# A minibinder against ribonuclease P protein

The target is the ribonuclease P protein component from Micrococcaceae.

Target sequence: MLPKPHRLTASQDFSAVMRRGAKAGTSTVVAAVLISRPAAAGERWDASTVSWRCGFIVSKAVGNAVIRHRTTRRLRHIVADLIDSGTIELPRQARTEIVIRSLAESAQADHAALTADVHSGLRRSLVKAEKAEARAPN

Starting binder: QSAEEFQKLLDKFDDEGAEILKKLSDGQLERFKAVVKEKFDIKSEAVFKSLEEAHKNGDEALGIFFEELLEELRKIAQ

A model of the two together, with the target as the first chain:
């Protein structure tokens, strides 16, 4: 599955991504992406922290606990595969935090459909997040 | 623990969203549906059906609200 260093776990981090992140929806998911760079010029990320983390929100509308757990596992595999393969390219020298929220159709979507939606949502939210960061005053 | 706390927050957003949806006019509902589709690119037919059911019949398991979406709903309901 998604390795622990790449997991978003803190409630405040979920909230920050959902509030401040750029969002893009699909038929089966909503992707939210927040890009952060070092606060000071010349400062770099701690070598012990990964450049990206991802968390998942799978609501009761998706199904019972078994269905929700399975949906979370499917989304974890898909996100990890898209990033590891280079199909989704994350910004360099930046911290990228991702939240994937499943919608009701995600439980019935086959692997190809869910992958296409996650890919589309991530790509579009990344484009939006990069544009927002480039225009934001420091 | 922390994921559980965030899920409880989302449940509260869904509860408030359902209460507001019940009180909307049909025109307000259509405006909210446009925000869902146009601002957030949400294309799920199940989401739109759930919004309609909550509006018409109440008590629907939504699972769609996050803070920004609820804020948009509140604006429409004012």
């Amino acid at each position: 599955m998604l390795p622990k260093p790449h997991r978003l776990t803190a409630s405040q981090d979920f909230s920050a991504v959902m509030r401040r992140g750029a969002k893009a929806g699909t038929s089966t998911v909503v992707a939210a992406v927040l890009i952060s760079r070092p606060a000071a010029a010349g400062e770099r990320w701690d070598a012990s922290t990964v450049s990206w983390r991802c968390g998942f929100i799978v609501s009761k509308a998706v199904g019972n606990a078994v269905i929700r757990h399975r949906t979370t596992r499917r989304l974890r595999h898909i996100v990890a595969d898209l990033i590891d393969s280079g199909t989704i390219e994350l910004p360099r020298q930046a911290r990228t935090e991702i939240v994937i929220r499943s919608l009701a159709e995600s439980a019935q979507a086959d692997h190809a459909a869910l992958t296409a939606d996650v890919h589309s949502g991530l790509r579009r939210s990344l484009v939006k997040a990069e544009k927002a960061e480039a225009r934001a005053p420091n | 623990q922390s994921a559980e706390e965030f899920q409880k927050l989302l449940d509260k957003f869904d509860d408030e969203g359902a209460e507001i949806l019940k009180k909307l006019s049909d025109g307000q509902l259509e405006r909210f549906k446009a925000v869902v589709k146009e601002k957030f690119d949400i294309k799920s037919e199940a989401v739109f059906k759930s919004l309609e059911e909550a509006h018409k019949n109440g008590d629907e398991a939504l699972g769609i609200f996050f803070e920004e979406l609820l804020e948009e709903l509140r604006k429409i309901a004012q």

All structures and binding effects described here come from computation rather than measurement.

## The loops facing the target's strands

The first variant carries K43L and F65Y. The binder's Lys43 pairs backbones with the target's Thr26, near the like charge of target Arg124, while its Phe65 makes a backbone hydrogen bond to target Arg101. The predicted outcome for engagement of the target is a large loss. No reliable complex emerges, so removing an apparent charge conflict is not enough here.

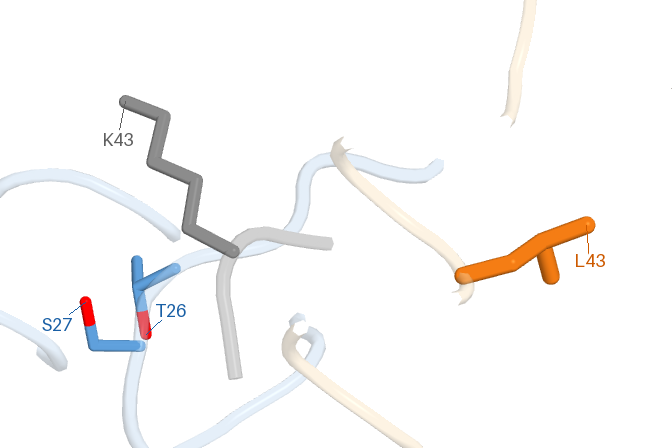
K43L on the earlier design's pose near target Thr26 and Ser27, with the old side chain gray, the new one orange and target residues blue. Each close-up shows one of several predicted models, with close polar atoms joined by dashes; only those that persist from model to model count as bonds in the text.

A3S, F40D and S44Y come next. The binder's Ala3 grazes target Thr9, its Phe40 lies against target Lys23 and pairs backbones with Gly25, and its Ser44 meets target Ser27, Leu103 and Glu105. This binder is predicted to fall far below the best design so far. Its placement is uncertain; losing a ring at 40 or crowding position 44 could be responsible.

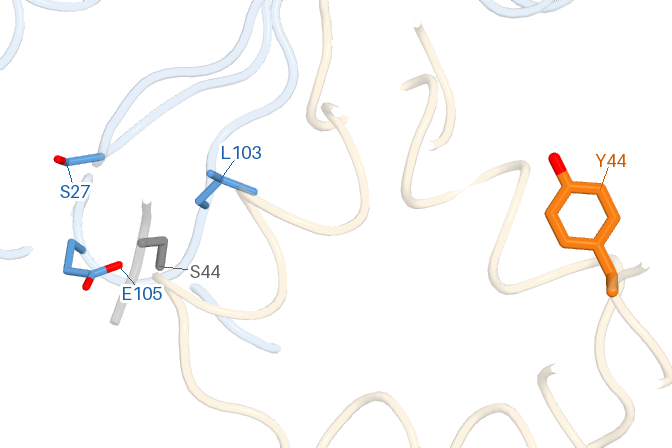
S44Y on the earlier design's pose, with target Ser27, Leu103 and Glu105.

I64M and E67I change a binder residue that brushes target Arg101 and another that forms a salt bridge with target Arg19. In the model, they greatly impair binding. The binder's Met64 makes only glancing contacts and its Ile67 no lasting ones, so nothing appears to repay the lost bridge.

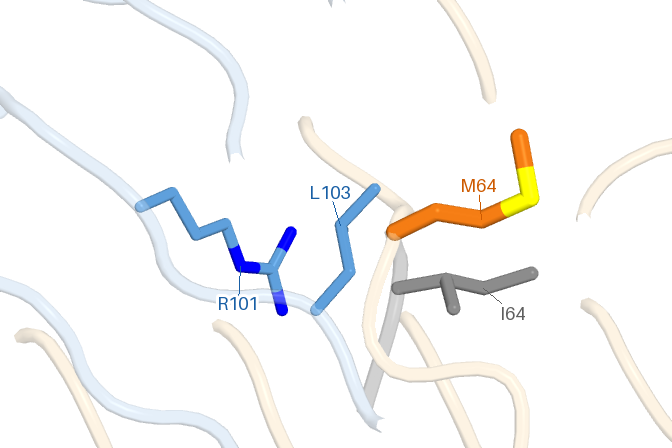
I64M with target Arg101 and Leu103.

I42L, A46V and E68K alter the binder's Ile42, which rests on target Val30, its Ala46, which meets target Glu105, and its Glu68, which pairs with target Lys23. The predicted complex is far less stable than the best design so far, with no dependable pose. Placing lysine opposite lysine is one plausible cause.

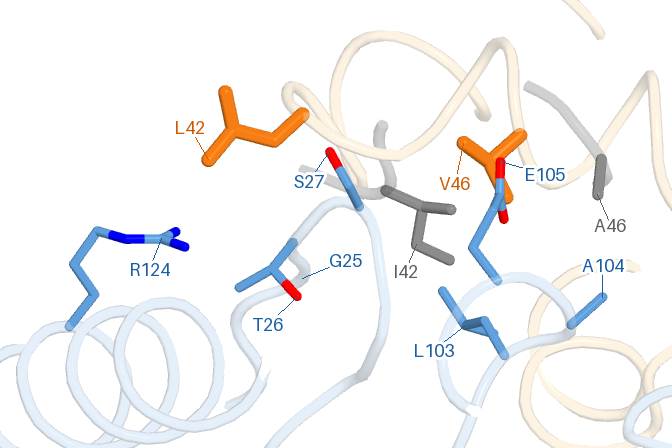
I42L and A46V on the earlier design's pose, near target Thr26, Leu103 and Glu105.

I42M and A46K revisit the binder residues facing target Val30 and Glu105. The predicted outcome is a large improvement, and both mutations are carried forward. The binder's Met42 settles on target Gly25 and Thr26, while its Lys46 lies against target Ser27 and forms a salt bridge with Glu105. Across the interface, binder Asp15 gains a bridge to target Lys60, although the bridges to target Lys23 and Lys128 lapse. A flexible chain that follows the backbone and a complementary charge probably help, but their shares cannot be separated.

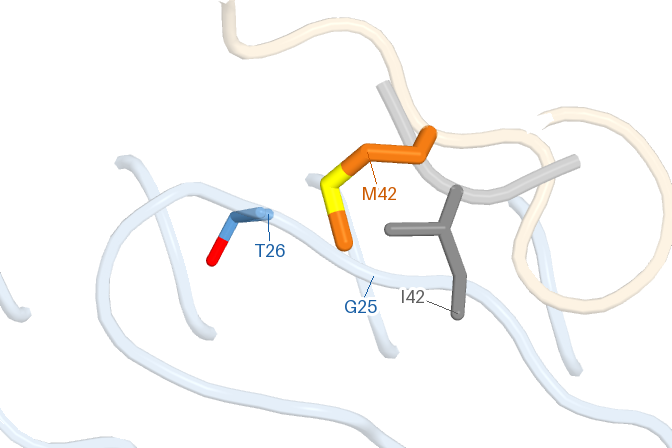
I42M with target Gly25 and Thr26, the old binder laid onto the new pose.

## The first helix and the flanking loops

In A3E, Q7F and K8E, the binder's Ala3 starts against target Phe14, its Gln7 touches target Ile57 and hydrogen-bonds to the Val58 backbone, and its Lys8 has no lasting partner. The variant is predicted to underperform the best design so far by a wide margin. No credible pose results, perhaps because phenylalanine cannot supply glutamine's hydrogen bond.

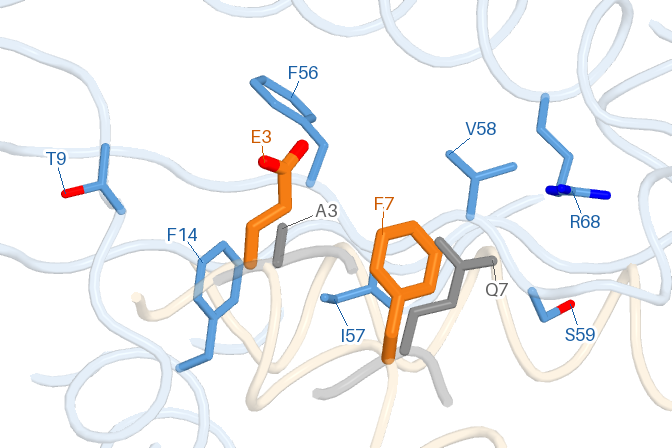
Q7F and A3E on the earlier design's pose, near target Phe14, Ile57 and Val58.

L10E and D41Y replace the binder's Leu10, which sits on target Ile57 and Arg101, and its Asp41, which forms a salt bridge with target Arg124. Modelled binding is severely impaired. The binder's Glu10 pairs with target Arg101 but leaves Ile57, and its Tyr41 merely rests on target Ala24 and Arg124. The new bridge seemingly cannot repay the lost hydrophobic contact and the old bridges, including that of binder Asp14 to target Arg101.

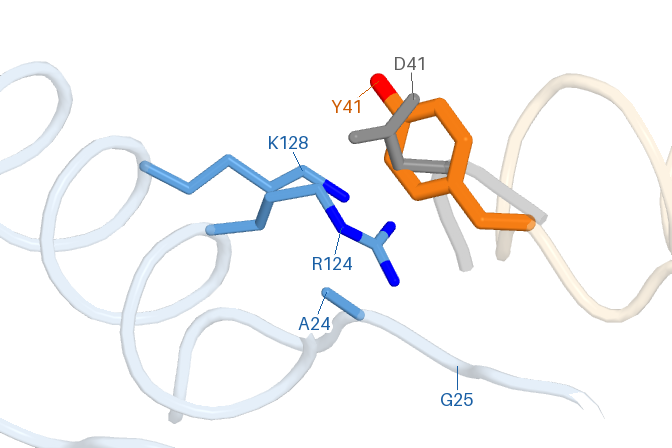
D41Y with target Ala24, Gly25, Arg124 and Lys128.

A3S, L10W, S44R and I64V alter binder residues touching the target's Phe14, Ile57, Ser27 and Leu103, respectively. The computed complex appears much less stable than the best design so far. It has no trustworthy arrangement, and tryptophan and arginine may simply be too bulky.

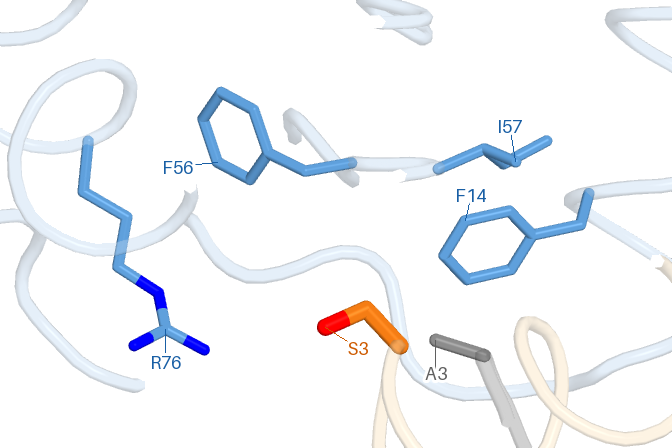
A3S with target Phe14, Phe56, Ile57 and Arg76.

A3I, F6M, K43W and F66L follow. The binder's Ala3 and Phe6 share target Phe14, with Phe6 also covering target Ser15, Met18 and Ile57. Its Lys43 leans on target Arg124, and its Phe66 on target Met18 and Lys23. The prediction for target engagement is a large loss. Without a reliable pose, no single mutation can be blamed.

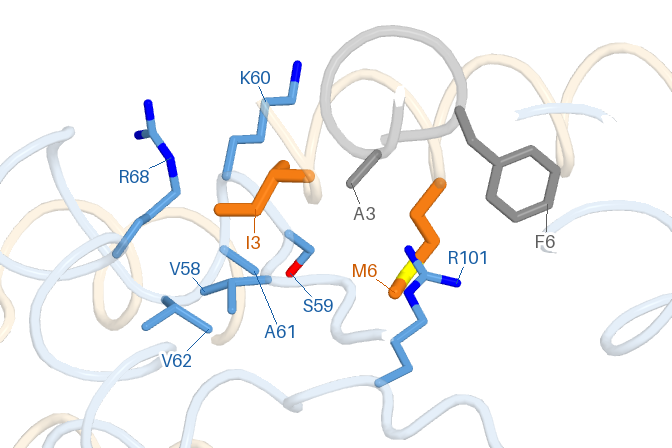
F6M and A3I on the earlier design's pose, near target Val58, Lys60 and Arg68.

L10M and K46Y change the binder's contact with target Ile57 and Arg101 and its salt bridge to target Glu105. This binder is expected to perform far worse than the best design so far. Its Met10 finds no steady partner, and its Tyr46 lies on target Thr26 and Ser27 without a charge to offer. Both ends of the interface seem to loosen.

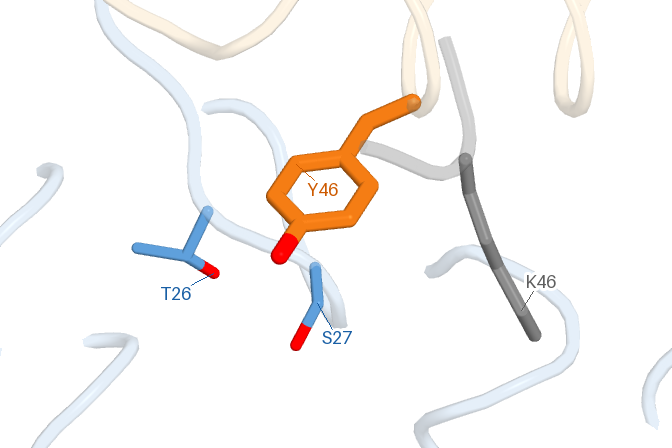
K46Y with target Thr26 and Ser27, the old binder laid onto the new pose.

S2A, D11L and G63V affect the binder's Ser2, beside target Ala10 and Ser11, its Asp11, bonded to the target's Lys60 backbone, and its Gly63, whose backbone bonds to target Arg101. The model shows binding to be greatly impaired, with no convincing complex. Leucine cannot reproduce aspartate's hydrogen bond, and valine may strain the loop.

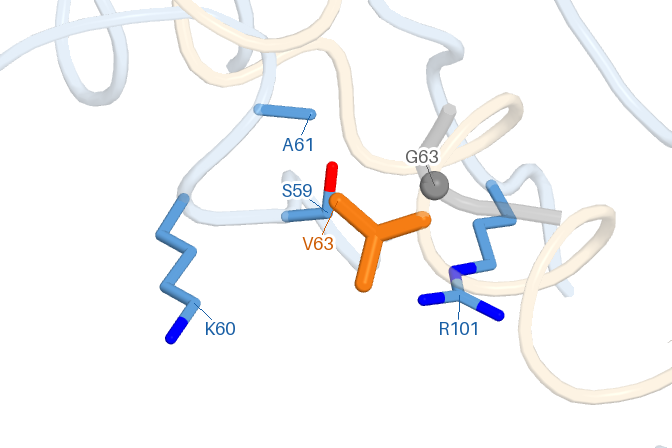
G63V on the earlier design's pose, with target Ser59, Lys60, Ala61 and Arg101.

M42I, K43D and I64L replace binder residues resting on the target's Gly25 and Thr26, Arg124, and Leu103, respectively. The predicted complex is far less stable than the best design so far and has no settled pose. Undoing Met42 may contribute, and an opposite charge near target Arg124 does not rescue the combination.

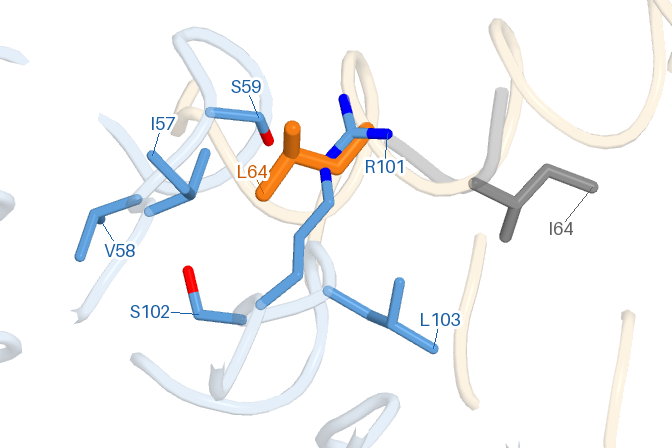
I64L on the earlier design's pose, near target Arg101, Ser102 and Leu103.

## The surface around the target's Met18 and Lys23

F40Y, F65Y and F66P change the binder's Phe40, lying on target Lys23 and Val30, its Phe65, bonded through its backbone to target Arg101, and its Phe66, against target Met18 and Lys23. A large loss of engagement is predicted. The binder's Tyr40 keeps the old contacts, but its Tyr65 loses the hydrogen bond and its Pro66 retains only target Met18. Proline may distort the loop.

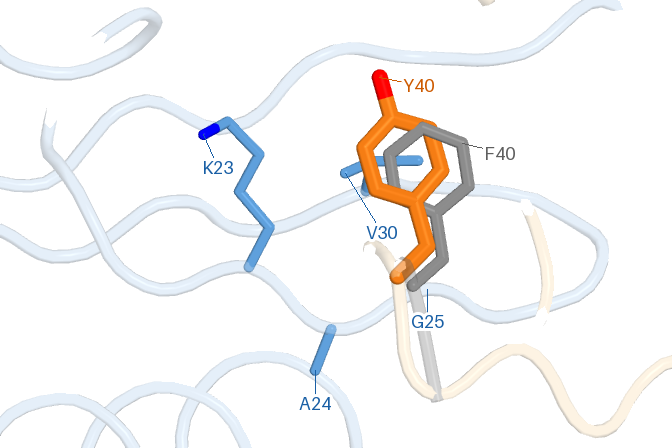
F40Y with target Lys23, Ala24, Gly25 and Val30.

F6V and I64V shrink the binder residues covering the target's Phe14 and Ile57 patch and its Leu103. The variant is predicted to trail the best design so far badly. Neither valine holds a steady contact, suggesting that they cannot reach these hydrophobic surfaces.

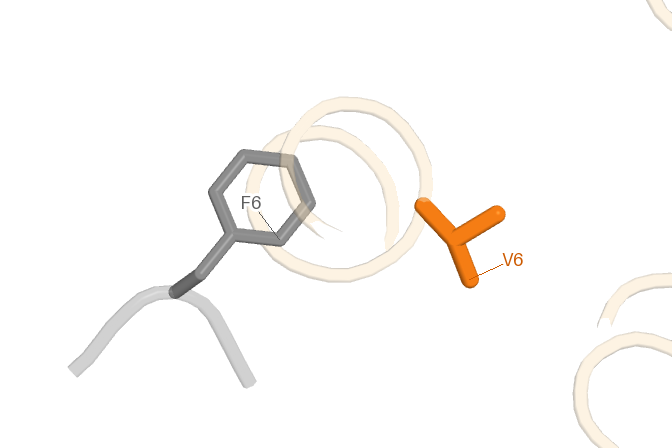
F6V, with the old binder laid onto the new pose and no target residue near enough to draw.

D14E, F40Y and F66D alter the binder's salt bridge to target Arg101 and the two rings flanking target Lys23. In the model they enhance binding, and all three are carried forward. The binder's Glu14 has no steady partner, its Tyr40 preserves the phenylalanine's contacts, and its Asp66 only skims target Met18, Lys23 and Arg101. These contacts do not explain the gain, although added negative charge may suit this basic surface.

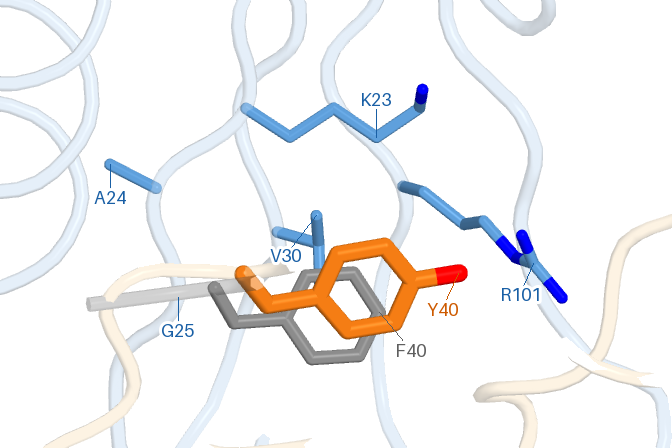
F40Y with target Lys23, Ala24, Gly25, Val30 and Arg101.

## The rims at the target's Lys60 and Arg124

L9E, L10I, E19A and A61H come together. The binder's Leu9 and Glu19 have no lasting target contacts, its Leu10 lies on target Ile57 and Arg101, and its Ala61 touches the target's own Ala61. The predicted complex is more stable than the best design so far, and all four are kept. The binder's Ile10 stays on target Ile57, and its His61 extends to target Lys60. Binder Asp11 and Asp41 gain bridges to target Arg68 and Lys128, respectively, which may outweigh the binder's Phe6 leaving target Ser15 and Met18.

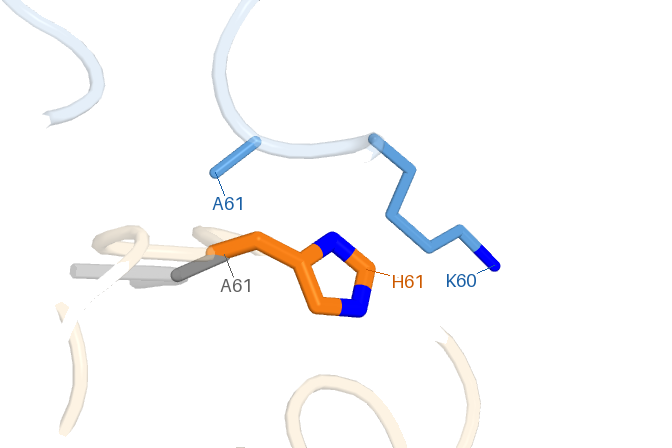
A61H with target Lys60 and Ala61.

F6L, K39R, K43G and G63P change the binder's Phe6 on target Ser11, Phe14 and Ile57, its Lys39 grazing target Lys23, its Lys43 on target Arg124, and its Gly63 bonded to target Arg101. The predicted outcome is a large loss. The binder's Pro63 keeps its bond and adds packing, but its Leu6 retains only target Phe14, and its Arg39 and Gly43 hold nothing. Reduced coverage at 6 and 43 is a likely cause.

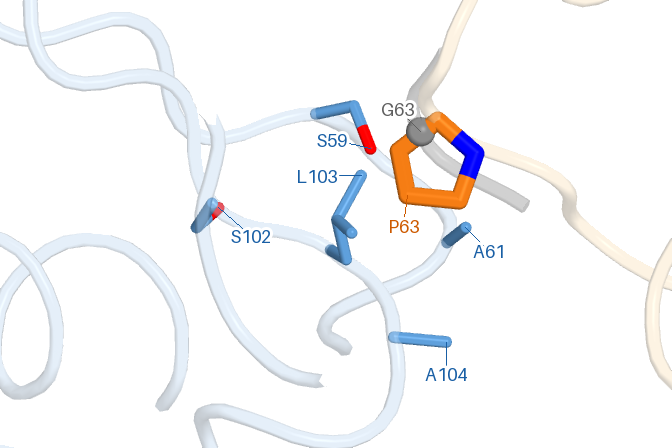
G63P with target Ser59, Ala61, Ser102, Leu103 and Ala104.

Y40M, D41N and L62D replace the binder's Tyr40 on target Lys23 and Val30, its Asp41 bridging target Arg124 and Lys128, and its Leu62, which pairs backbones with target Ala104. This binder is predicted to underperform the best design so far. The backbone bonds at all three positions survive, but its Met40 leaves target Val30 and its neutral Asn41 forms no salt bridge, suggesting that the side chains matter too.

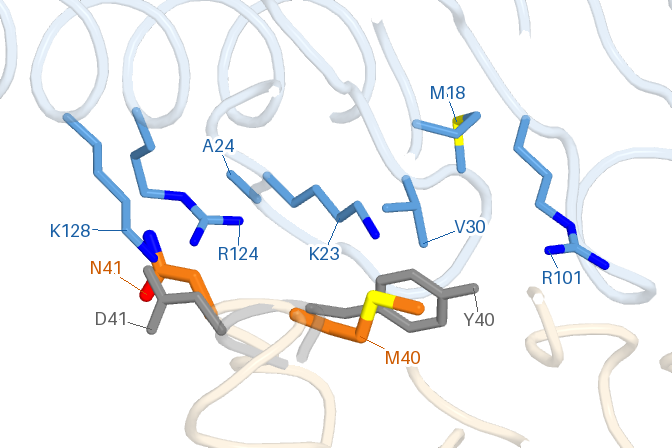
D41N and Y40M near target Lys23, Val30, Arg124 and Lys128.

D11E, M42F and H61A alter the binder's Asp11, which holds target Lys60 and Arg68, its Met42 on target Gly25 and Thr26, and its His61 on target Lys60 and Ala61. Modelled binding is greatly impaired. The binder's Phe42 additionally reaches target Val30 and Leu103, but its Glu11 loses both polar links, its Ala61 hardly touches, and its Leu62 slips from target Ala104. Extra packing apparently cannot replace these interactions.

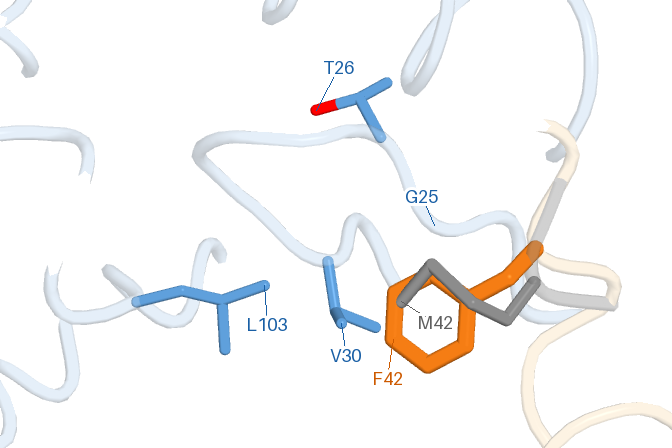
M42F with target Gly25, Thr26, Val30 and Leu103.

## What this target wants from a binder

The best design overall carries L9E, L10I, D14E, E19A, F40Y, I42M, A46K, A61H and F66D. It is predicted to bind far better than the starting design, with a confidently modelled interface.

Final binder: QSAEEFQKEIDKFEDEGAAILKKLSDGQLERFKAVVKEKYDMKSEKVFKSLEEAHKNGDEHLGIFDEELLEELRKIAQ

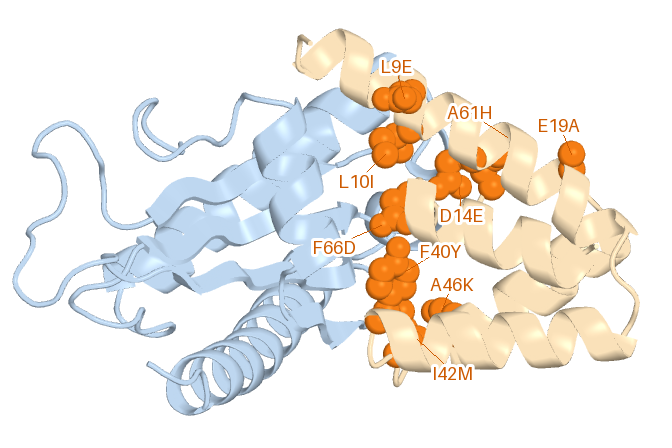
The final complex, with the target pale blue, the binder pale orange and side chains that differ from the start as orange spheres.

Every variant combines mutations, so preferences at single positions are inferences. On the first helix, the predictions favor phenylalanine at binder position 6 and isoleucine or leucine at 10, covering the target's Phe14 and Ile57. They also favor the binder's Gln7 for bonding to the target's Val58 backbone, and its Asp11, Asp15 and His61 around target Lys60, with Asp11 reaching target Arg68.

Along the target's Lys23 to Ser27, the predictions favor an aromatic ring at binder position 40, a flexible methionine at 42 and a small serine at 44. Charges are best matched locally, with the binder's Asp41 facing target Arg124 and Lys128 and its Lys46 facing target Glu105. Backbone bonds from binder positions 62, 63 and 65 to target Ala104 and Arg101 complete the interface.

The predictions argue against shrinking the binder's Phe6, neutralizing its Asp41, lengthening its Asp11, or adding bulk at 10 and 44. Every variant that replaces the binder's Lys43 or Ile64 also fares much worse in the models, so even an apparent charge conflict or a light contact deserves caution.